The surface that this nanobody covered on its target, a HicB family antitoxin from a type II toxin-antitoxin system of Acaryochloris, consisted of a helix, a neighboring strand and the loops beside them. Acidic side chains lay along it, interspersed with aromatic and aliphatic ones. All structures and effects on binding described here were computed, and none was measured in an assay.

The target had this sequence: MLSYKGYSAKLEVDEESGMIGGMVLDMKGTIHFEGTTVAEATQAFYDSVDDYLAFCAELGREPEKQYSGNFSTRTTSELHRLAILQAQNIGISLNGYVESLIAKDTKDLQKKISSS

The starting nanobody had this sequence: QVQLVESGGGSVQAGGSLRLSCAASGQTSSIYEVGWFRQAPGKEREGVAALRWSDGRTYYADSVKGRFTVSLDNAKNTVYLQMNSLKPEDTALYYCAAFTMIPSRGPKSRPGIYWGQGTQVTVSA

Predicted complex (target, then binder):
Amino acid sequence: MLSYKGYSAKLEVDEESGMIGGMVLDMKGTIHFEGTTVAEATQAFYDSVDDYLAFCAELGREPEKQYSGNFSTRTTSELHRLAILQAQNIGISLNGYVESLIAKDTKDLQKKISSS
Amino acid sequence: QVQLVESGGGSVQAGGSLRLSCAASGQTSSIYEVGWFRQAPGKEREGVAALRWSDGRTYYADSVKGRFTVSLDNAKNTVYLQMNSLKPEDTALYYCAAFTMIPSRGPKSRPGIYWGQGTQVTVSA
Repeated sequence: MLSYKGYSAKLEVDEESGMIGGMVLDMKGTIHFEGTTVAEATQAFYDSVDDYLAFCAELGREPEKQYSGNFSTRTTSELHRLAILQAQNIGISLNGYVESLIAKDTKDLQKKISSS
Repeated sequence: QVQLVESGGGSVQAGGSLRLSCAASGQTSSIYEVGWFRQAPGKEREGVAALRWSDGRTYYADSVKGRFTVSLDNAKNTVYLQMNSLKPEDTALYYCAAFTMIPSRGPKSRPGIYWGQGTQVTVSA
């Protein structure tokens, strides 16, 4: 999983061509990239994101948000009830409670991405 | 690589119409989106309209909404800018540009944004 400036991509090998590449995830349109090595494909991903952002800036248009911050999840009724109760116990919204859990759990991942 | 050629510029009276063409050639299957831009003398270049190649979704700057329409002819690889109800303030050099997907980034890689040469639009009062 590659990450760059709020965009993500998964590298895949096309066995027929031997190229390494993928698509930028969570966009309605498809932004492709590829290279002959992992390093080249990774750089092609970075360059595709940079070019997209530059194109949007030149248009005066905000880039398409890959992640809006809005999502839905399904859980058991018991866990849903416990999440509401715990948010109330600590004095925050259900959304705030869920956000704090995600932030805590992903702390190590964030450190790895930032140090790259 | 992608090459873009604009055409259709000219002089018209205020209230008139023009249609600009942006003909794409080369690796056109790599195009993600085409935008129209304009630059008036002494001003910075500004975005006017854009069209996403795959599904035809459009964008318009507030200054041209309701007056300009962007469209694509897939068979000709050509993007059009229909400009209606033209005003003197629409006078500018109009460019098209393509944002392309980058299929390879080896030592011979090209930039992912390709610009046309521009076509002049002049609207007299």

Residues are numbered sequentially along each chain, without an antibody numbering scheme. Each candidate was made from the working design, the best so far, and compared with it.

The first candidate carried P103S in CDR3, where the proline only grazed target F33. Our calculations indicated that the change favored complex formation. The serine hydrogen-bonded to target E34, while binder I102 paired its backbone with E34 and settled against target A44. Binder M101 traded target I31 for E34. Replacing the rigid proline probably let the loop align with the target's strand, and this candidate became the working design.

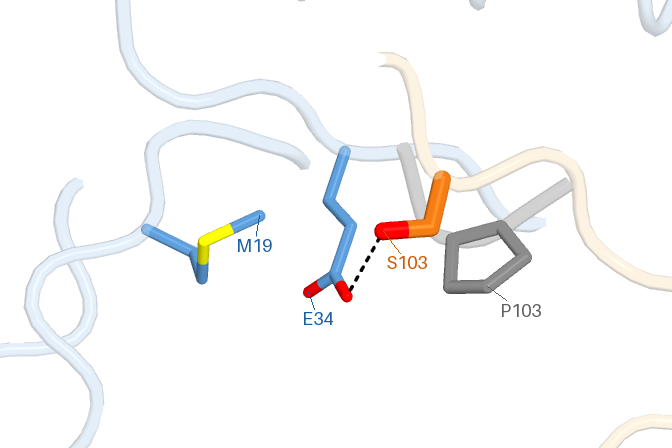
P103S is shown near target M19 and E34, with the old side chain in gray, the new one in orange and target residues in blue. Dashes in these pictures mark polar contacts in a single prediction; the text follows the consensus of the predictions, so the two can differ.

The next candidate combined D55S, at a CDR2 position without lasting target contact, and R105S, at a CDR3 arginine that lay against target M19. Under these changes, predicted affinity moved downward. Binder S55 remained unengaged, S105 merely brushed target E40, and R52 came near the like-charged target R61. Losing the arginine's long reach was a plausible cause, but the two changes were not separated, and neither was kept.

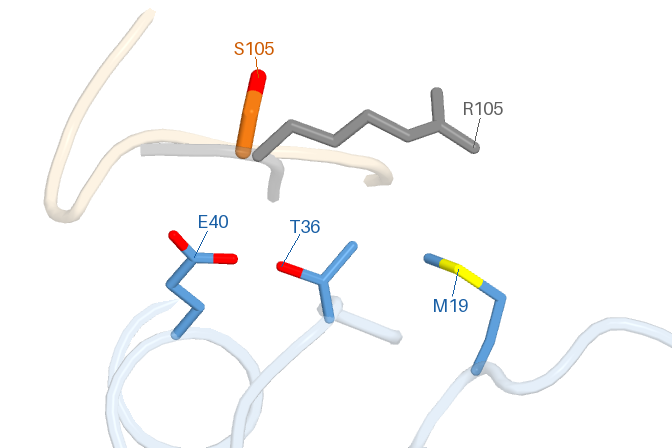
R105S is shown with target M19, T36 and E40.

Y59L replaced a CDR2 tyrosine that hydrogen-bonded to the backbone of target L59 and G60 and rested against target L59 and R61. With this change, affinity was predicted to fall sharply. The model could no longer place the nanobody reliably, so there were no new contacts to read. Leucine lacks both the hydroxyl and the flat ring, and either may have been needed at the end of the helix. The tyrosine stayed.

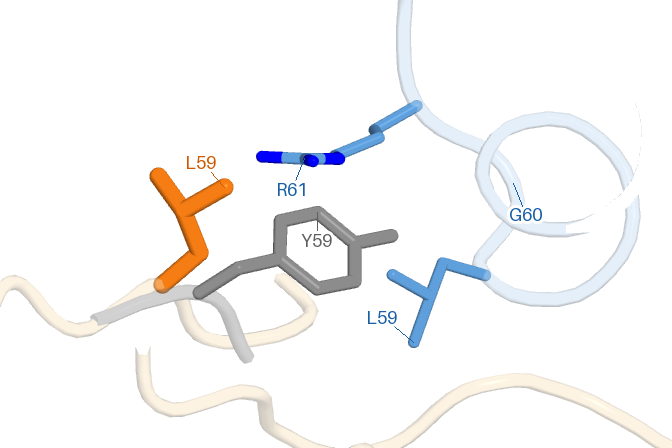
Y59L is shown with target L59, G60 and R61.

I113D altered a CDR3 isoleucine that leaned on D51 and F55 of the target helix. Next to the working design, this variant was predicted to bind far worse. The aspartate lost F55 and put its negative charge close to D51, and binder M101 slipped off target E34. Removing a nonpolar contact, with repulsion added, probably accounted for the result. The change was discarded.

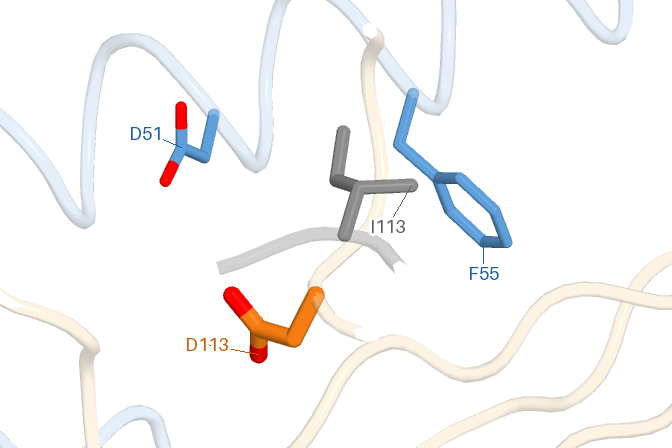
I113D is shown with target D51 and F55.

R52N, in CDR2, replaced an arginine that formed a salt bridge with target E64. In this model, the change appeared to leave the nanobody better at binding. The asparagine made only glancing contact with target G29, so the contacts did not explain the gain. An exposed salt bridge can be worth little once its partners have paid to shed water, which may have made this one expendable. R52N joined the working design.

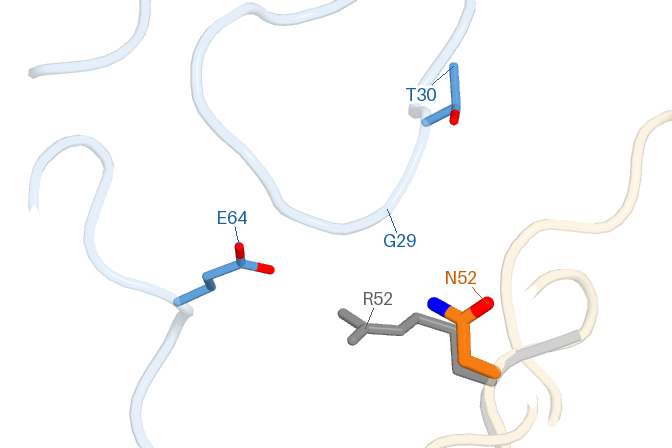
R52N is shown with target G29, T30 and E64.

I113T returned to the isoleucine lying against target D51 and F55. The calculations indicated that it strongly disfavored complex formation. Threonine still reached F55 but no longer D51, and the backbone hydrogen bond from binder G112 to D51 disappeared. Because threonine is uncharged and branched like isoleucine, the result suggested that nonpolar bulk itself mattered here. Isoleucine was retained.

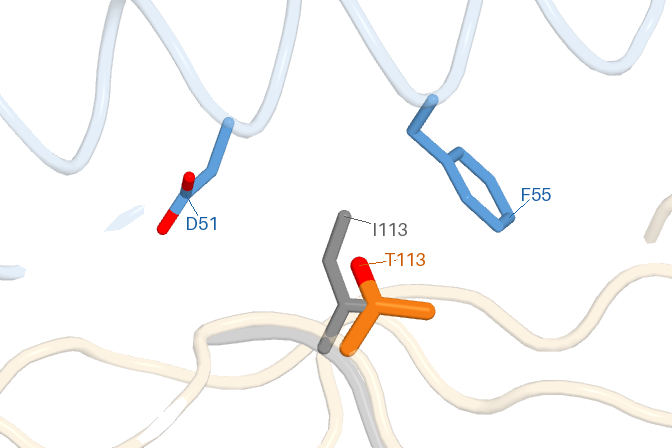
I113T is shown with target D51 and F55.

S104Y and S109K were introduced together in CDR3. Binder S104 made backbone hydrogen bonds with target E34 and T36 and touched E40, while S109 scarcely reached target D47. Under the pair, computed affinity moved upward. The tyrosine preserved the backbone bonds, spread across target E40, Q43, A44 and D47, and hydrogen-bonded to D47. The lysine lay along Q43 and formed a salt bridge with D47. Broader coverage and a complementary charge both seemed to suit this acidic stretch of helix, although their shares were unresolved. Both were carried forward.

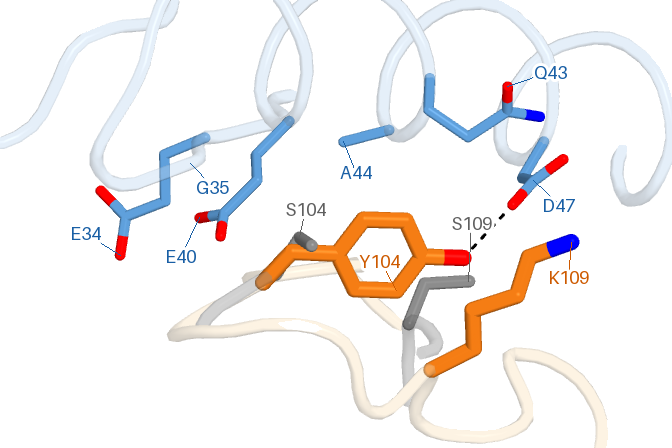
S104Y and S109K are shown with target E34, E40, Q43, A44 and D47.

F99K changed a CDR3 phenylalanine nestled among target I31, D51, Y52 and F55. With lysine there, affinity was expected to decrease greatly. The new side chain touched D51 and F55 but left I31 and Y52, and it formed no salt bridge despite the nearby acid. Binder M101 and I102 gained contacts with target F33 and S48, respectively, but these probably could not repay the cost of a charge in largely nonpolar surroundings. The change was dropped.

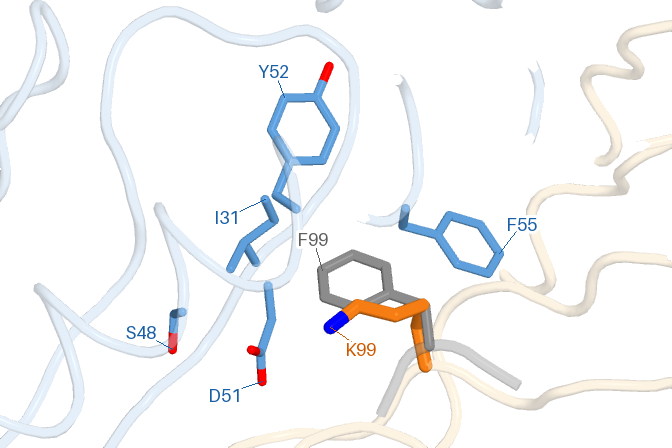
F99K is shown with target I31, D51, Y52 and F55.

S103D replaced the CDR3 serine that hydrogen-bonded to target E34. Compared with the working design, the variant bound far worse in the model. Aspartate still lay against E34, but now set one carboxylate beside another. The backbone hydrogen bond from binder G106 to target E40 was lost, as was the salt bridge from K109 to target D47, suggesting that repulsion had disturbed the wider loop. Serine remained.

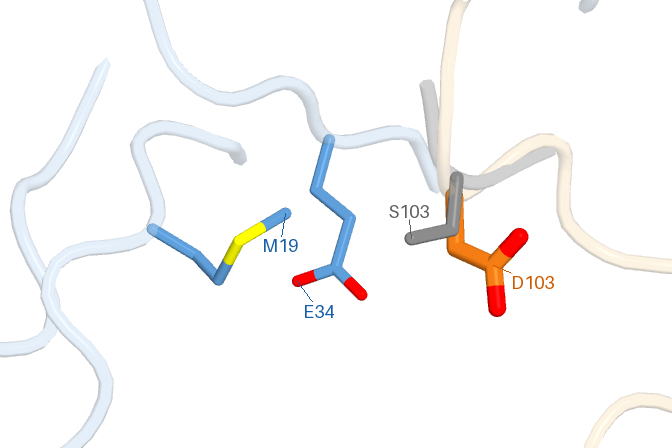
S103D is shown with target M19 and E34.

G35Y placed a large ring at a CDR1 glycine that lay just within reach of target F55 and L59. In this model, it appeared to leave the nanobody much worse at binding. No dependable arrangement of the complex emerged. The glycine may have supplied room for the target helix or for neighboring binder side chains, and it was kept.

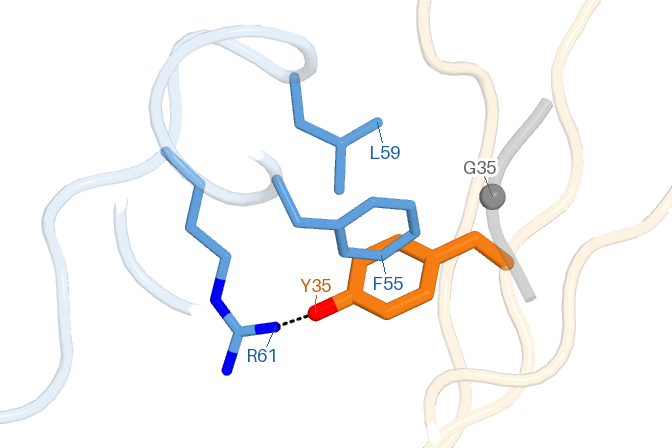
G35Y is shown with target F55, L59 and R61.

Another candidate paired F99L, at the phenylalanine among target I31, D51, Y52 and F55, with M101N, at a CDR3 methionine resting on target H32 and E34. Our calculations indicated that the pair was roughly neutral toward complex formation. Leucine held D51, Y52 and F55 but lost I31. Asparagine gave up E34 and hydrogen-bonded to the backbone of H32, as did the backbone of binder I102. Position 99 thus seemed to tolerate another nonpolar residue, though the new bonds could have masked a cost. The working design was unchanged.

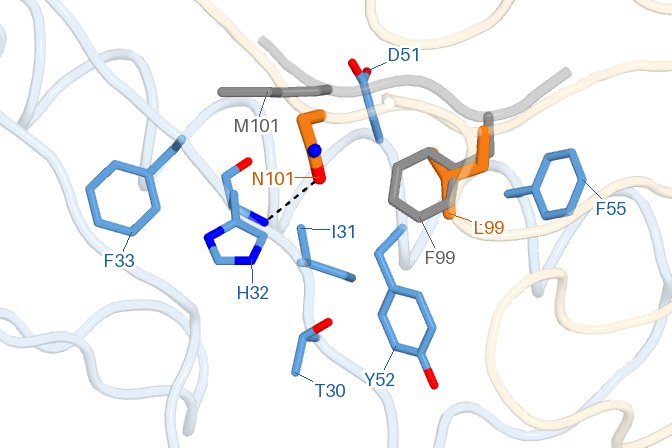
F99L and M101N are shown with target I31, H32, D51, Y52 and F55.

Y104K replaced the tyrosine that spanned target E40, Q43, A44 and D47 and hydrogen-bonded to the last of these. Under this change, modelled affinity declined. Lysine kept the backbone bonds to the target and formed a salt bridge with D47, but binder Y59 lost its hold on target L59, and R105 left target T36. A flexible chain may have seated the loop less well than a ring, and binder K109 already offered D47 a positive partner. The change was set aside.

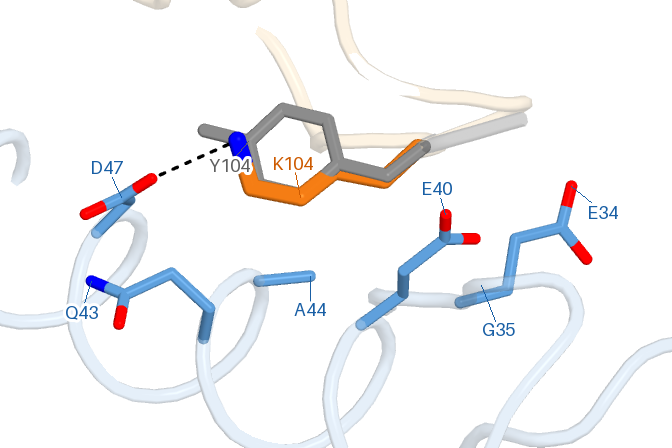
Y104K is shown with target E34, E40, Q43, A44 and D47.

I113G removed the side chain that bridged target D51 and F55. In that event, affinity was predicted to drop steeply. Glycine made no persistent contact with the target. As with aspartate and threonine, the likely cause was the loss of nonpolar bulk against the helix, and isoleucine again stayed.

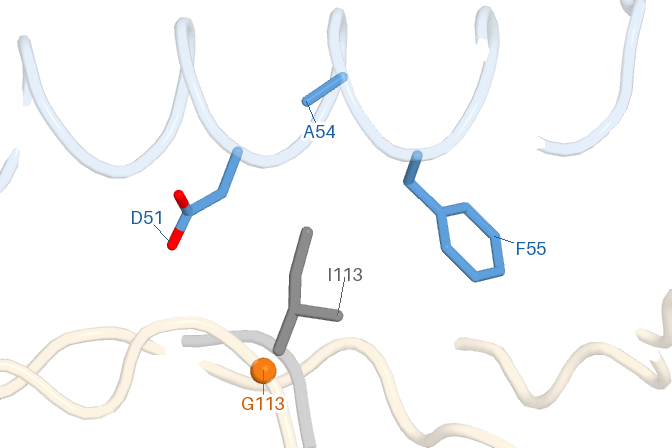
I113G is shown with target D51, A54 and F55.

Y104H put a smaller ring in place of the tyrosine covering target E40, Q43, A44 and D47. Next to the working design, the variant was predicted to bind about equally well. Histidine maintained the backbone bonds, the contacts with E40, Q43 and A44, and a hydrogen bond to D47. Taken with the lysine result, this suggested that a ring able to hydrogen-bond suited the site. Tyrosine was retained.

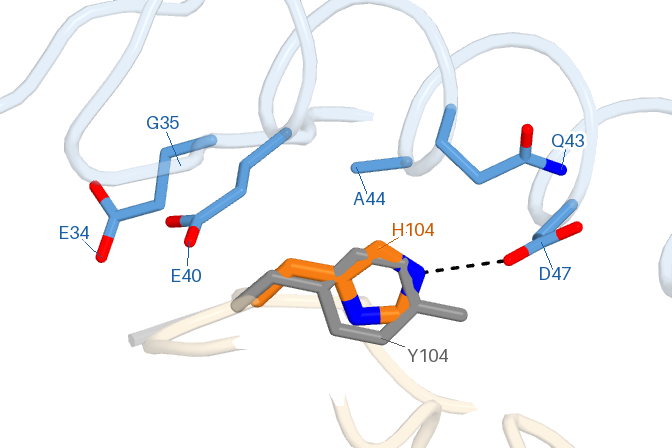
Y104H is shown with target E34, E40, Q43, A44 and D47.

A50W and I113K changed a CDR2 alanine touching target L59 and the isoleucine against target D51 and F55. In this model, they appeared to leave the nanobody far worse at binding. Its position on the target became too uncertain to interpret. Tryptophan may have crowded L59, but other replacements of I113 had fared badly alone, so the blame could not be assigned. Neither change was adopted.

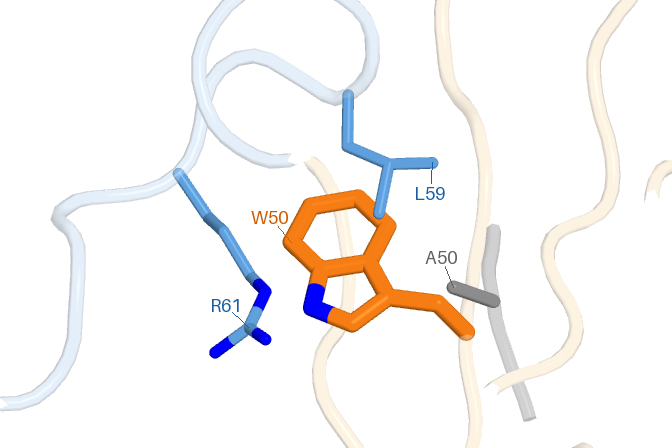
A50W is shown with target L59 and R61.

E33Y replaced a CDR1 glutamate that lay against target F55 and formed a salt bridge with target R61. The calculations indicated that it heavily disfavored complex formation. Tyrosine touched target Y52 as well as F55, but the salt bridge was gone. The added aromatic contact apparently could not substitute for pairing with R61, and glutamate stayed.

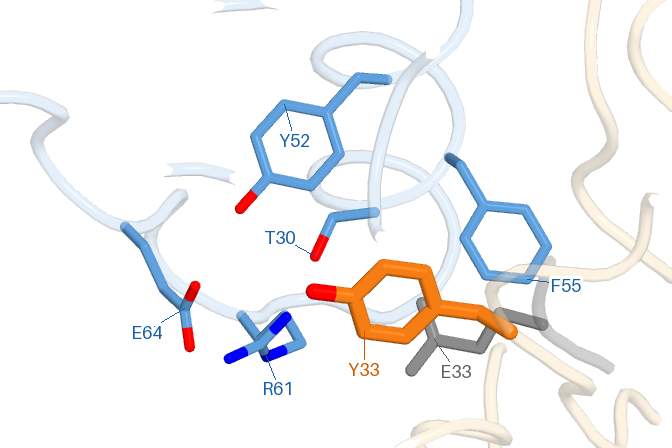
E33Y is shown with target Y52, F55, R61 and E64.

The best design overall therefore carried R52N, P103S, S104Y and S109K. It was predicted to bind far better than the starting nanobody, with a confidently modelled interface in which binder R57 now paired with target E64.

Its sequence was: QVQLVESGGGSVQAGGSLRLSCAASGQTSSIYEVGWFRQAPGKEREGVAALNWSDGRTYYADSVKGRFTVSLDNAKNTVYLQMNSLKPEDTALYYCAAFTMISYRGPKKRPGIYWGQGTQVTVSA

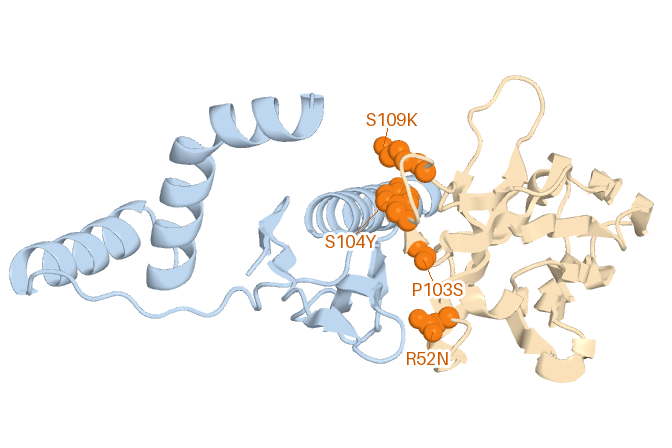
The final complex is shown with the target in pale blue, the nanobody in pale orange and the side chains that differ from the start as orange spheres.

Around target F55, the predictions favored substantial nonpolar side chains: isoleucine at binder position 113 and phenylalanine, or possibly leucine, at 99. Near the end of the helix they favored glutamate at binder 33 opposite target R61, tyrosine at 59 to meet the target backbone, and small residues at 35 and perhaps 50. Along the strand and the acidic stretch of helix, they favored backbone pairing by CDR3, a small neutral hydrogen-bond donor at binder 103 and a hydrogen-bonding ring at 104, accompanied by lysine at 109 and, less certainly, arginine at 105.

The predictions argued against placing acids beside target E34 or D51, putting a charge at binder 99, or shrinking binder 113. Salt bridges had to be judged individually, since asparagine was preferred at binder 52 despite giving one up, whereas lysine at 104 gained one and weakened predicted binding.